# Side-chain changes in a nanobody against a Sel1 repeat family protein

The site on this Sel1 repeat family protein poses a problem of mixed chemistry. Its helices present isoleucine, methionine and tyrosine side chains among glutamates and glutamines, with an arginine and an aspartate on a loop. A binder has to cover the greasy surface while making up for the water it strips from the polar groups.

The target sequence is: MARFEINNAEHAGMGPQTITSDVFFQMGINHSIGRGVPADMVAAHMWFNLAAAQGNREAIRYRQEISQEMSASEIAEAQRHAREWLYRH

The starting nanobody is: EVQLVESGGGLVKPGGSLRLSCAASGFTGRNRLEAWFRQAPGKEREFVSAIYPIGETYYADSVKGRFTISRDNAKNSLYLQMNSLRAEDTAVYYCARRRKSDLSQWSDSWMYWGQGTLVTVSS

Modelled complex:
């Protein structure tokens, strides 16, 4: 196996409202609105992808909302960044 | 084309209230990510409030409980109700909407911005 399991997950699967998923969700929010960081929809989408992978159902809904304002290439880039993040962590 | 025009700024005493408006034109659709930012003289632009397409609202800690963001889709307008104003709220206030861009590798501006409206809170 080329990667570790996610260190913050108490379960191998996804569960709603884990600490890790909430952190990812908040990073997605902050990047989408520019709170404390410059607004960056590719980053926001990436963080929502990671939160959704941890079972955060709100992240799925928020990802859909911002995707309506993103190009297909931006969405593909965000998906690739999320995969790269998971590979490295 | 896309234009955002802020209004409603002015001079107000501490503890007073103002309501800012942002009229948008040239946008299509409804329920967009919309935000207010502000910039005090000599400082960087900072986040004030945002409203998500689904209606969820977000605020900077410094304004929570005093400011309320809202929008009227029929008028294509965004509002900021500012109560209990303080001297540190003095700034030029900008409304912003997400810019639709085809340039994913080159992006130094992801939002459309208005020209701003000055709010001065002084005795």
């Amino acid at each position: 196996m080329a990667r570790f399991e996610i260190n913050n997950a108490e379960h191998a699967g996804m569960g709603p409202q884990t600490i890790t998923s909430d952190v990812f969700f908040q990073m997605g929010i902050n990047h989408s609105i520019g709170r404390g960081v410059p607004a960056d929809m590719v980053a926001a989408h990436m963080w929502f992808n990671l939160a959704a992978a941890q079972g955060n159902r709100e992240a799925i809904r928020y990802r859909q909302e911002i995707s309506q304002e993103m190009s297909a290439s931006e969405i593909a880039e965000a998906q690739r960044h999320a995969r790269e993040w998971l590979y490295r962590h | 084309e896309v234009q955002l025009v802020e209004s409603g700024g002015g001079l107000v005493k501490p503890g007073g209230s103002l309501r800012l408006s942002c009229a948008a034109s040239g946008f299509t659709g409804r329920n967009r990510l919309e935000a207010w930012f502000r910039q005090a003289p000599g400082k960087e632009r900072e986040f004030v409030s945002a409203i998500y397409p689904i209606g969820e609202t977000y605020y900077a800690d410094s304004v929570k409980g005093r400011f309320t963001i809202s929008r009227d889709n029929a008028k294509n307008s965004l509002y900021l109700q500012m109560n209990s104003l303080r001297a540190e709220d003095t700034a030029v206030y900008y409304c912003a909407r997400r810019r639709k861009s085809d340039l994913s590798q080159w992006s130094d501006s992801w939002m459309y911005w208005g020209q701003g409206t000055l709010v001065t809170v002084s005795s």

Residues are numbered sequentially along each chain, without an antibody numbering scheme. All structures and all effects on binding described here are computed, and none has been measured. Each mutant changes one nanobody residue in the working design, meaning the best design so far, and is compared with it.

1. I54L is likely to be beneficial for binding, relative to the starting design. In CDR2, Ile54 lies against the target's Tyr62 and Glu65, whereas leucine keeps only the contact with Glu65, so the contacts do not explain the gain. The two side chains are isomers, and moving the branch away from the backbone may let the loop sit more comfortably against the helix. Leu54 is carried forward.

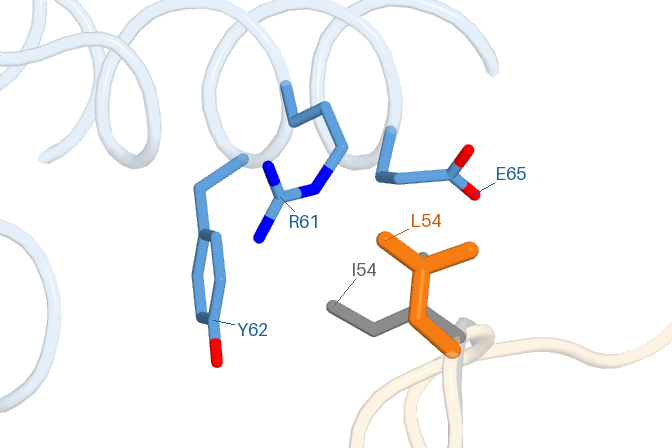
The I54L change near the target's Arg61, Tyr62 and Glu65, with the old side chain gray, the new one orange and target residues blue. These views use one predicted model apiece and draw its polar contacts as dashes; some don't hold up in repeat predictions, and the text doesn't count them.

2. The predicted outcome for E56G, set against the working design, is a large gain. Glu56 of CDR2 rests on the target's Tyr62, while glycine makes a backbone hydrogen bond to the target's Glu65. The nanobody also shifts: its Arg30 bonds to the backbone of target Gln68, and its Pro53 reaches target Gln68 and Glu69, at the cost of some packing on target Ser32, Ile33 and Gly34. Removing a carboxylate near an acidic helix probably helps, as may the flexibility of glycine. Gly56 is kept.

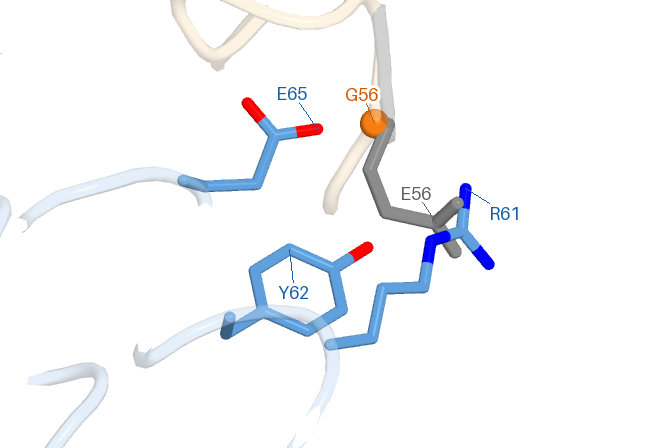
E56G near target Arg61, Tyr62 and Glu65, with the old binder laid onto the new pose.

3. Mutant L54F gives a large loss in predicted affinity. In the shifted pose, Leu54 nestles against the target's Gln64, Glu65 and Gln68, with its backbone hydrogen-bonded to Glu65. Phenylalanine keeps all these partners, so no missing contact accounts for the result. A larger, rigid ring may simply fit this stretch of helix less well. Leucine stays.

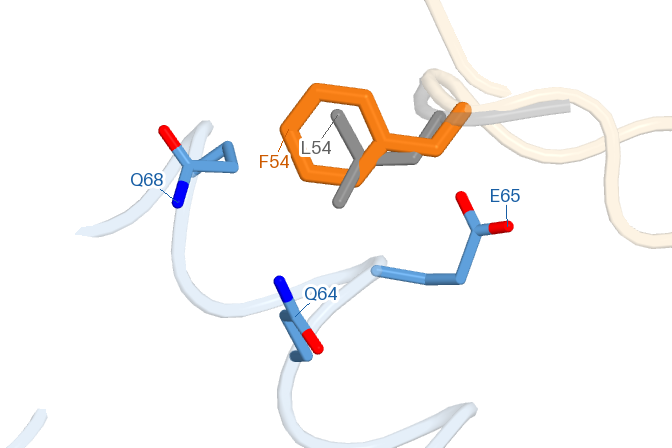
L54F beside the target's Gln64, Glu65 and Gln68.

4. For S104M, the computed verdict is neutral. Neither serine nor methionine at this CDR3 position makes a lasting contact with the target, so the added hydrophobic surface seems to have nothing to cover. The hydrogen bond from nanobody Arg30 to the backbone of target Gln68 disappears without evident cost. The working design keeps Ser104.

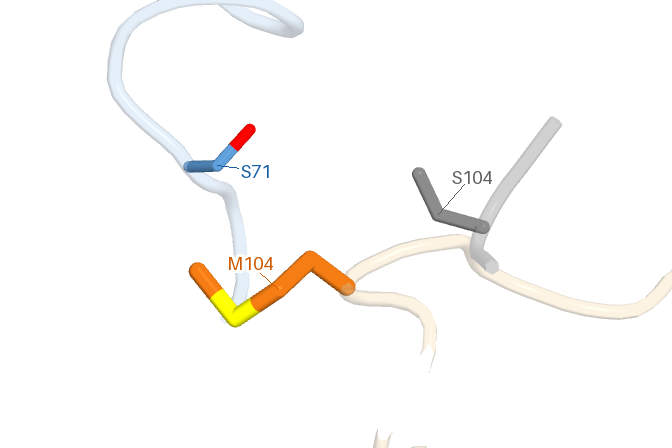
S104M and target Ser71, with the old binder superimposed on the new pose.

5. Y58E is likely to be detrimental to binding. Tyr58 of CDR2 leans on the target's Ile29 and hydrogen-bonds to its Gln26. Glutamate still touches Ile29 but trades the hydrogen bond for a salt bridge to target Arg35, and the nanobody's Arg30 again lets go of the target backbone. The new ion pair apparently cannot replace a ring that offers a broad face to an aliphatic neighbour and a hydroxyl to an amide. Tyr58 is retained.

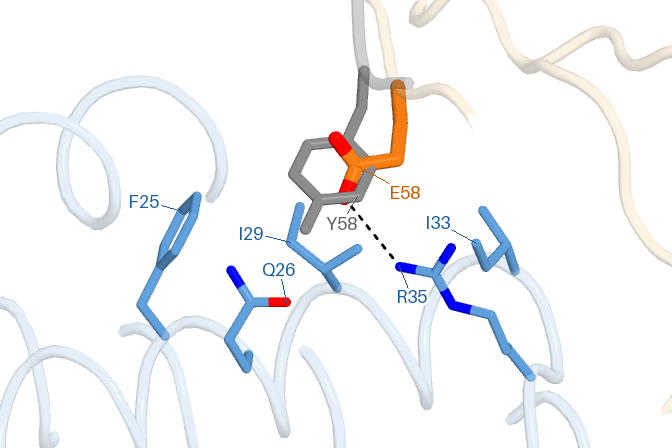
Y58E among the target's Phe25, Gln26, Ile29, Ile33 and Arg35.

6. With the working design as the comparison, the modelled outcome for P53S is a wash. Pro53 of CDR2 sits against the target's Glu65, Gln68 and Glu69. Serine still meets Gln68, and it hydrogen-bonds to Glu65 through its backbone and to Glu69 through its hydroxyl. Nanobody Leu33 also picks up a contact with target Ile33. The polar bonds plausibly offset the lost packing and rigidity of the ring, and Pro53 stays.

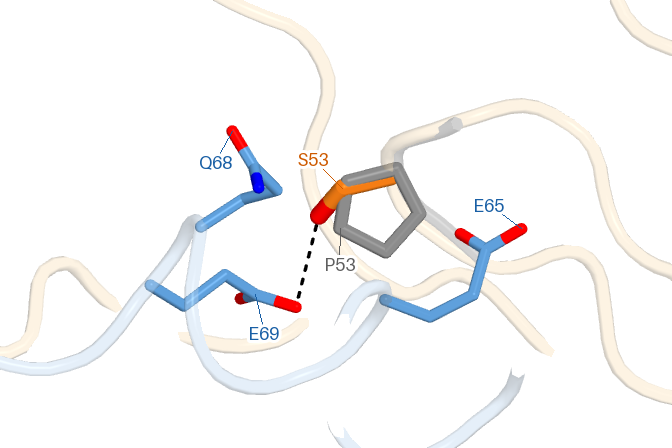
P53S against the target's Glu65, Gln68 and Glu69.

7. Mutant P53L brings a steep drop in predicted affinity. Like serine, leucine touches target Gln68, makes a backbone bond to target Glu65 and lets nanobody Leu33 reach target Ile33. Unlike proline or serine, it does not engage target Glu69. The nanobody's Arg30 bond also goes, although that was harmless in S104M. The likeliest reading is that this position needs a compact residue. The change is dropped.

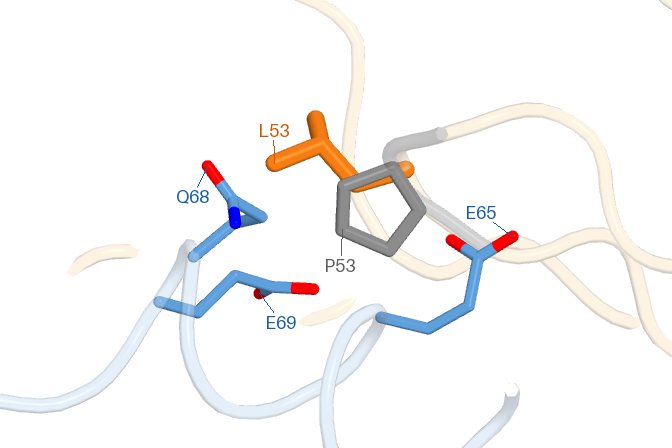
P53L against the target's Glu65, Gln68 and Glu69.

8. The computed verdict on S109R is neutral. Ser109 of CDR3 has no persistent partner on the target, and arginine finds none either. Although the site carries several acidic groups, a positive charge placed out of their reach appears to add nothing. Ser109 remains.

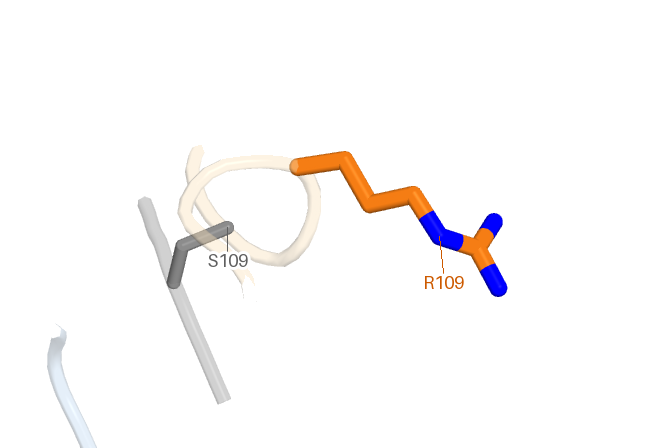
S109R with the old binder laid onto the new pose and no target residue close enough to draw.

9. R98D is likely to be strongly detrimental to binding. Arg98 of CDR3 lies along the target's Met41 and forms a salt bridge with its Glu69, and aspartate holds on to neither. It is probably too short to reach the methionine, and it brings a negative charge toward a glutamate that previously had a positive partner. The working design keeps Arg98.

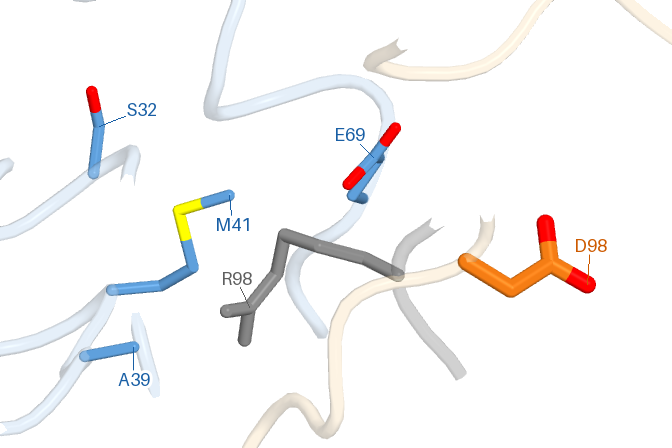
R98D with the target's Ser32, Ala39, Met41 and Glu69.

10. The expected outcome for R98H, compared with the working design, is a wash. Histidine preserves the contact with target Met41 and replaces the salt bridge to target Glu69 with a hydrogen bond, while nanobody Leu33 settles against target Ser32 and Ile33. Since histidine is mostly uncharged at neutral pH, this suggests that a full positive charge is dispensable here. With no gain, arginine stays.

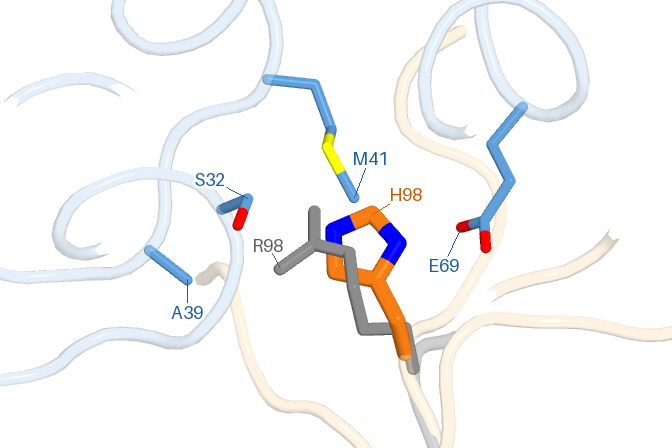
R98H with the target's Ser32, Ala39, Met41 and Glu69.

11. Mutant M111Y yields a gain in predicted affinity. Met111 of CDR3 has no stable hold on the target, whereas tyrosine covers target Ile33 and hydrogen-bonds to its backbone. Next door, nanobody Trp110 gains a bond to the backbone of target Ser32 and a contact with target Asp40. The nanobody's Leu33 also meets Ile33, though its Arg98 leaves target Met41. The ring seems to complete a hydrophobic cluster around the isoleucine. Tyr111 joins the working design.

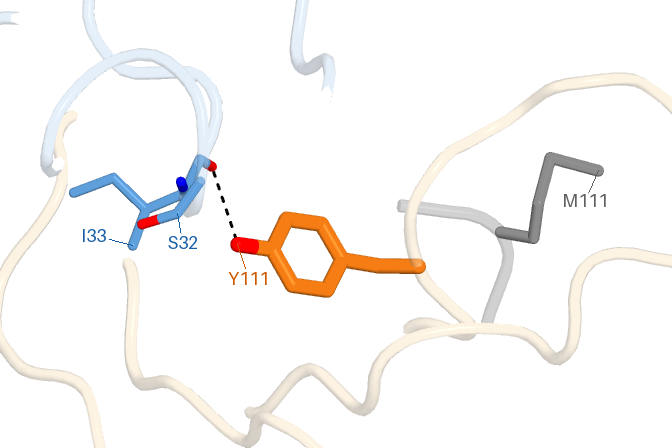
M111Y beside the target's Ser32 and Ile33.

12. For L33D, the computed verdict is a large loss. Leu33 of CDR1 touches the target's Ile33 and makes a backbone hydrogen bond to its Glu69. The aspartate mutant cannot be placed reliably on the target, so its contacts are unknown. A reasonable guess is that burying a carboxylate beside an isoleucine, with a glutamate nearby, costs too much. Leu33 is retained.

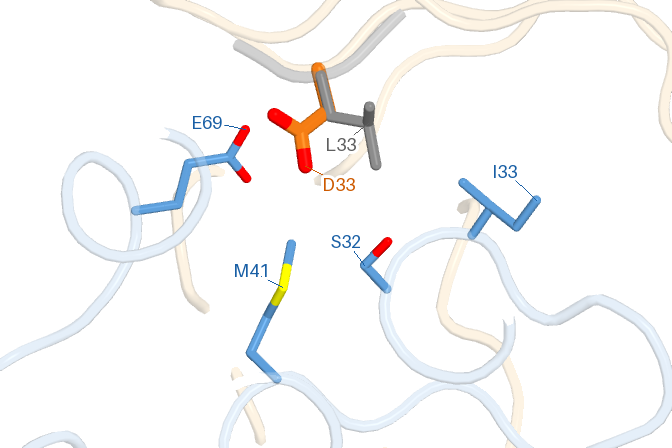
L33D laid onto the earlier design's pose, near target Ser32, Ile33, Met41 and Glu69.

13. Y52H is likely to weaken binding relative to the working design. Tyr52 of CDR2 spans the site, hydrogen-bonding to target Ser32 while lying against target Tyr62, Glu65 and Ile66. Histidine keeps Tyr62 and Glu65, bonding to the latter, but loses Ser32 and Ile66. The nanobody moves, gaining contacts with target Ile33, Gly34 and Arg61, while its Leu33 loses the bond to target Glu69 and its Pro53 leaves target Gln68 and Glu69. The smaller ring probably cannot bridge the same gap. Tyr52 stays.

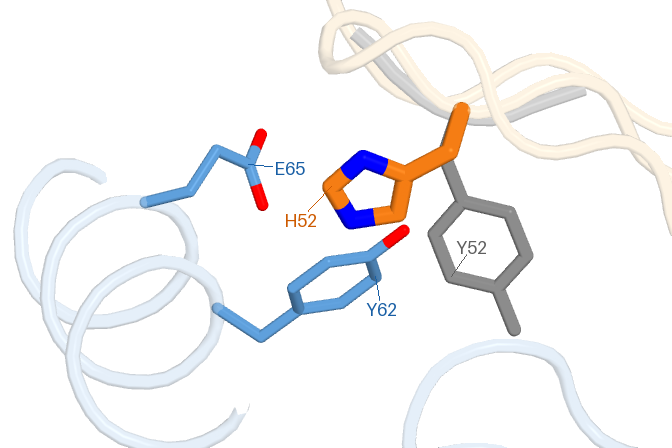
Y52H near target Tyr62 and Glu65, with the old binder overlaid on the new pose.

14. Against the working design, the predicted result for R98K is a wash. Arg98 now contacts target Glu69 and forms a salt bridge with it. Lysine rests against Glu69 and target Met41 without that bridge. Together with the histidine and aspartate mutants, this suggests that reaching the target without a negative charge matters more than the ion pair itself. Arg98 is kept.

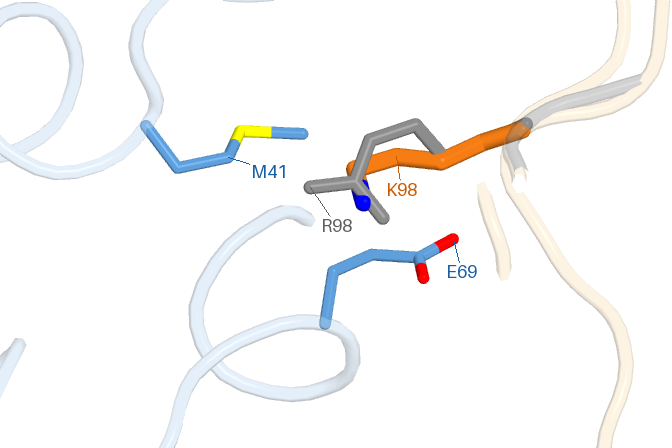
R98K beside the target's Met41 and Glu69.

15. Mutant L54T leads to a large loss in predicted affinity. Leucine's contacts with target Gln64, Glu65 and Gln68 vanish, backbone bond included, and threonine makes no lasting replacements. The pose shifts, separating nanobody Leu33, Tyr52 and Pro53 from target Glu69, Ile66 and Gln68, respectively. New contacts from nanobody Arg30 to target Gln68 and from framework Phe47 to target Gly34 do not compensate. Threonine branches next to the backbone, like the less favored isoleucine, and is also shorter and more polar, which may compound the misfit. Leu54 remains.

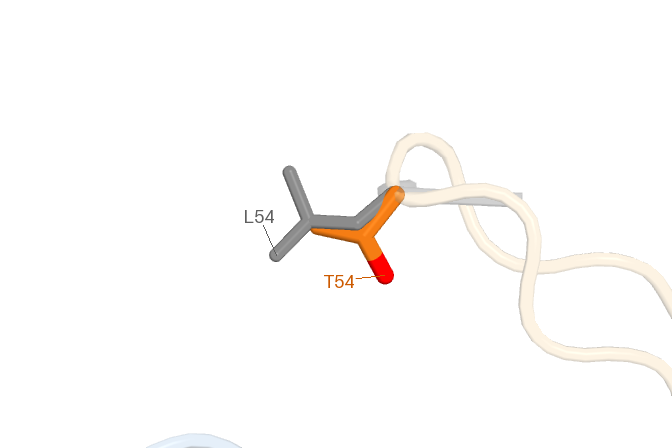
L54T with the old binder laid onto the new pose and no target residue near enough to draw.

16. The computed verdict on Y111F is neutral. Phenylalanine still covers target Ile33 but cannot hydrogen-bond to its backbone, and nanobody Leu33 slips off that same isoleucine. Because the hydroxyl can go at no clear cost, the advantage over methionine probably comes from the aromatic ring. The working design keeps Tyr111.

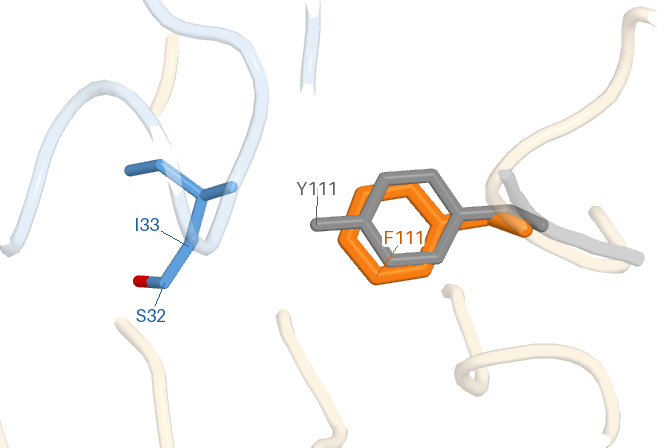
Y111F beside the target's Ser32 and Ile33.

17. R30K is likely to be neutral for binding. Arg30 of CDR1 only grazes the target's Gln68 in the working design, while lysine hydrogen-bonds to that residue's backbone. The bond seems to be worth little, perhaps because a long, flexible side chain is nearly as well satisfied by water. Arg30 stays.

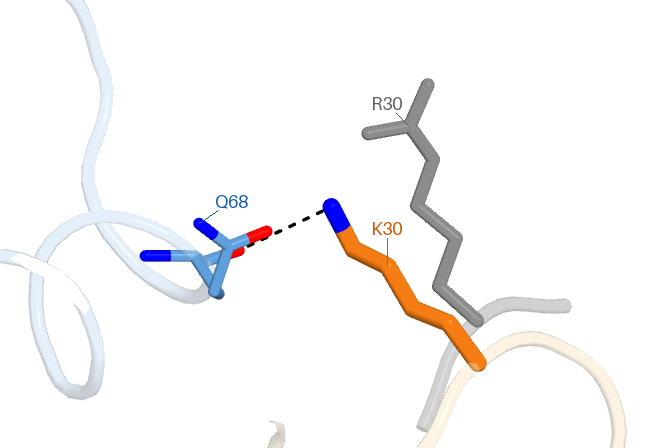
R30K next to the target's Gln68.

The best design overall carries I54L, E56G and M111Y. It is predicted to bind far better than the starting nanobody, and its interface is modelled with confidence.

Its sequence is: EVQLVESGGGLVKPGGSLRLSCAASGFTGRNRLEAWFRQAPGKEREFVSAIYPLGGTYYADSVKGRFTISRDNAKNSLYLQMNSLRAEDTAVYYCARRRKSDLSQWSDSWYYWGQGTLVTVSS

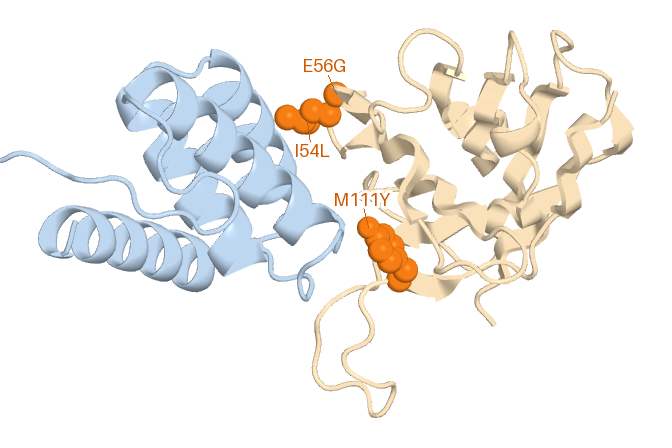
The whole final complex, with the target pale blue, the nanobody pale orange and the side chains that differ from the start as orange spheres.

The predictions favor a binder that lays CDR2 closely along the target helix running through Tyr62, Glu65 and Glu69. Much of that fit uses the main chain, with nanobody Leu54, Gly55 and Gly56 bonding to target Glu65, and nanobody Thr57 to target Tyr62. The preferred residues in this loop are tyrosine at 52 to reach target Ser32 and Ile66, a compact proline or serine at 53, leucine at 54, glycine at 56, and tyrosine at 58 to meet target Gln26 and Ile29.

Around the target's Ile33, they favor hydrophobic cover from nanobody Leu33, Phe47 and an aromatic ring at 111, with Trp110 lying over target Ala39, Asp40 and Met41. The target's Glu69 pairs with nanobody Arg32 and Arg98, although histidine or lysine serves about as well at 98. The changes tried at nanobody positions 30, 104 and 109 make little predicted difference. The choices to avoid in the binder are acidic side chains at 33, 56, 58 and 98, a smaller ring at 52, bulk at 53, and an aromatic or beta-branched residue at 54.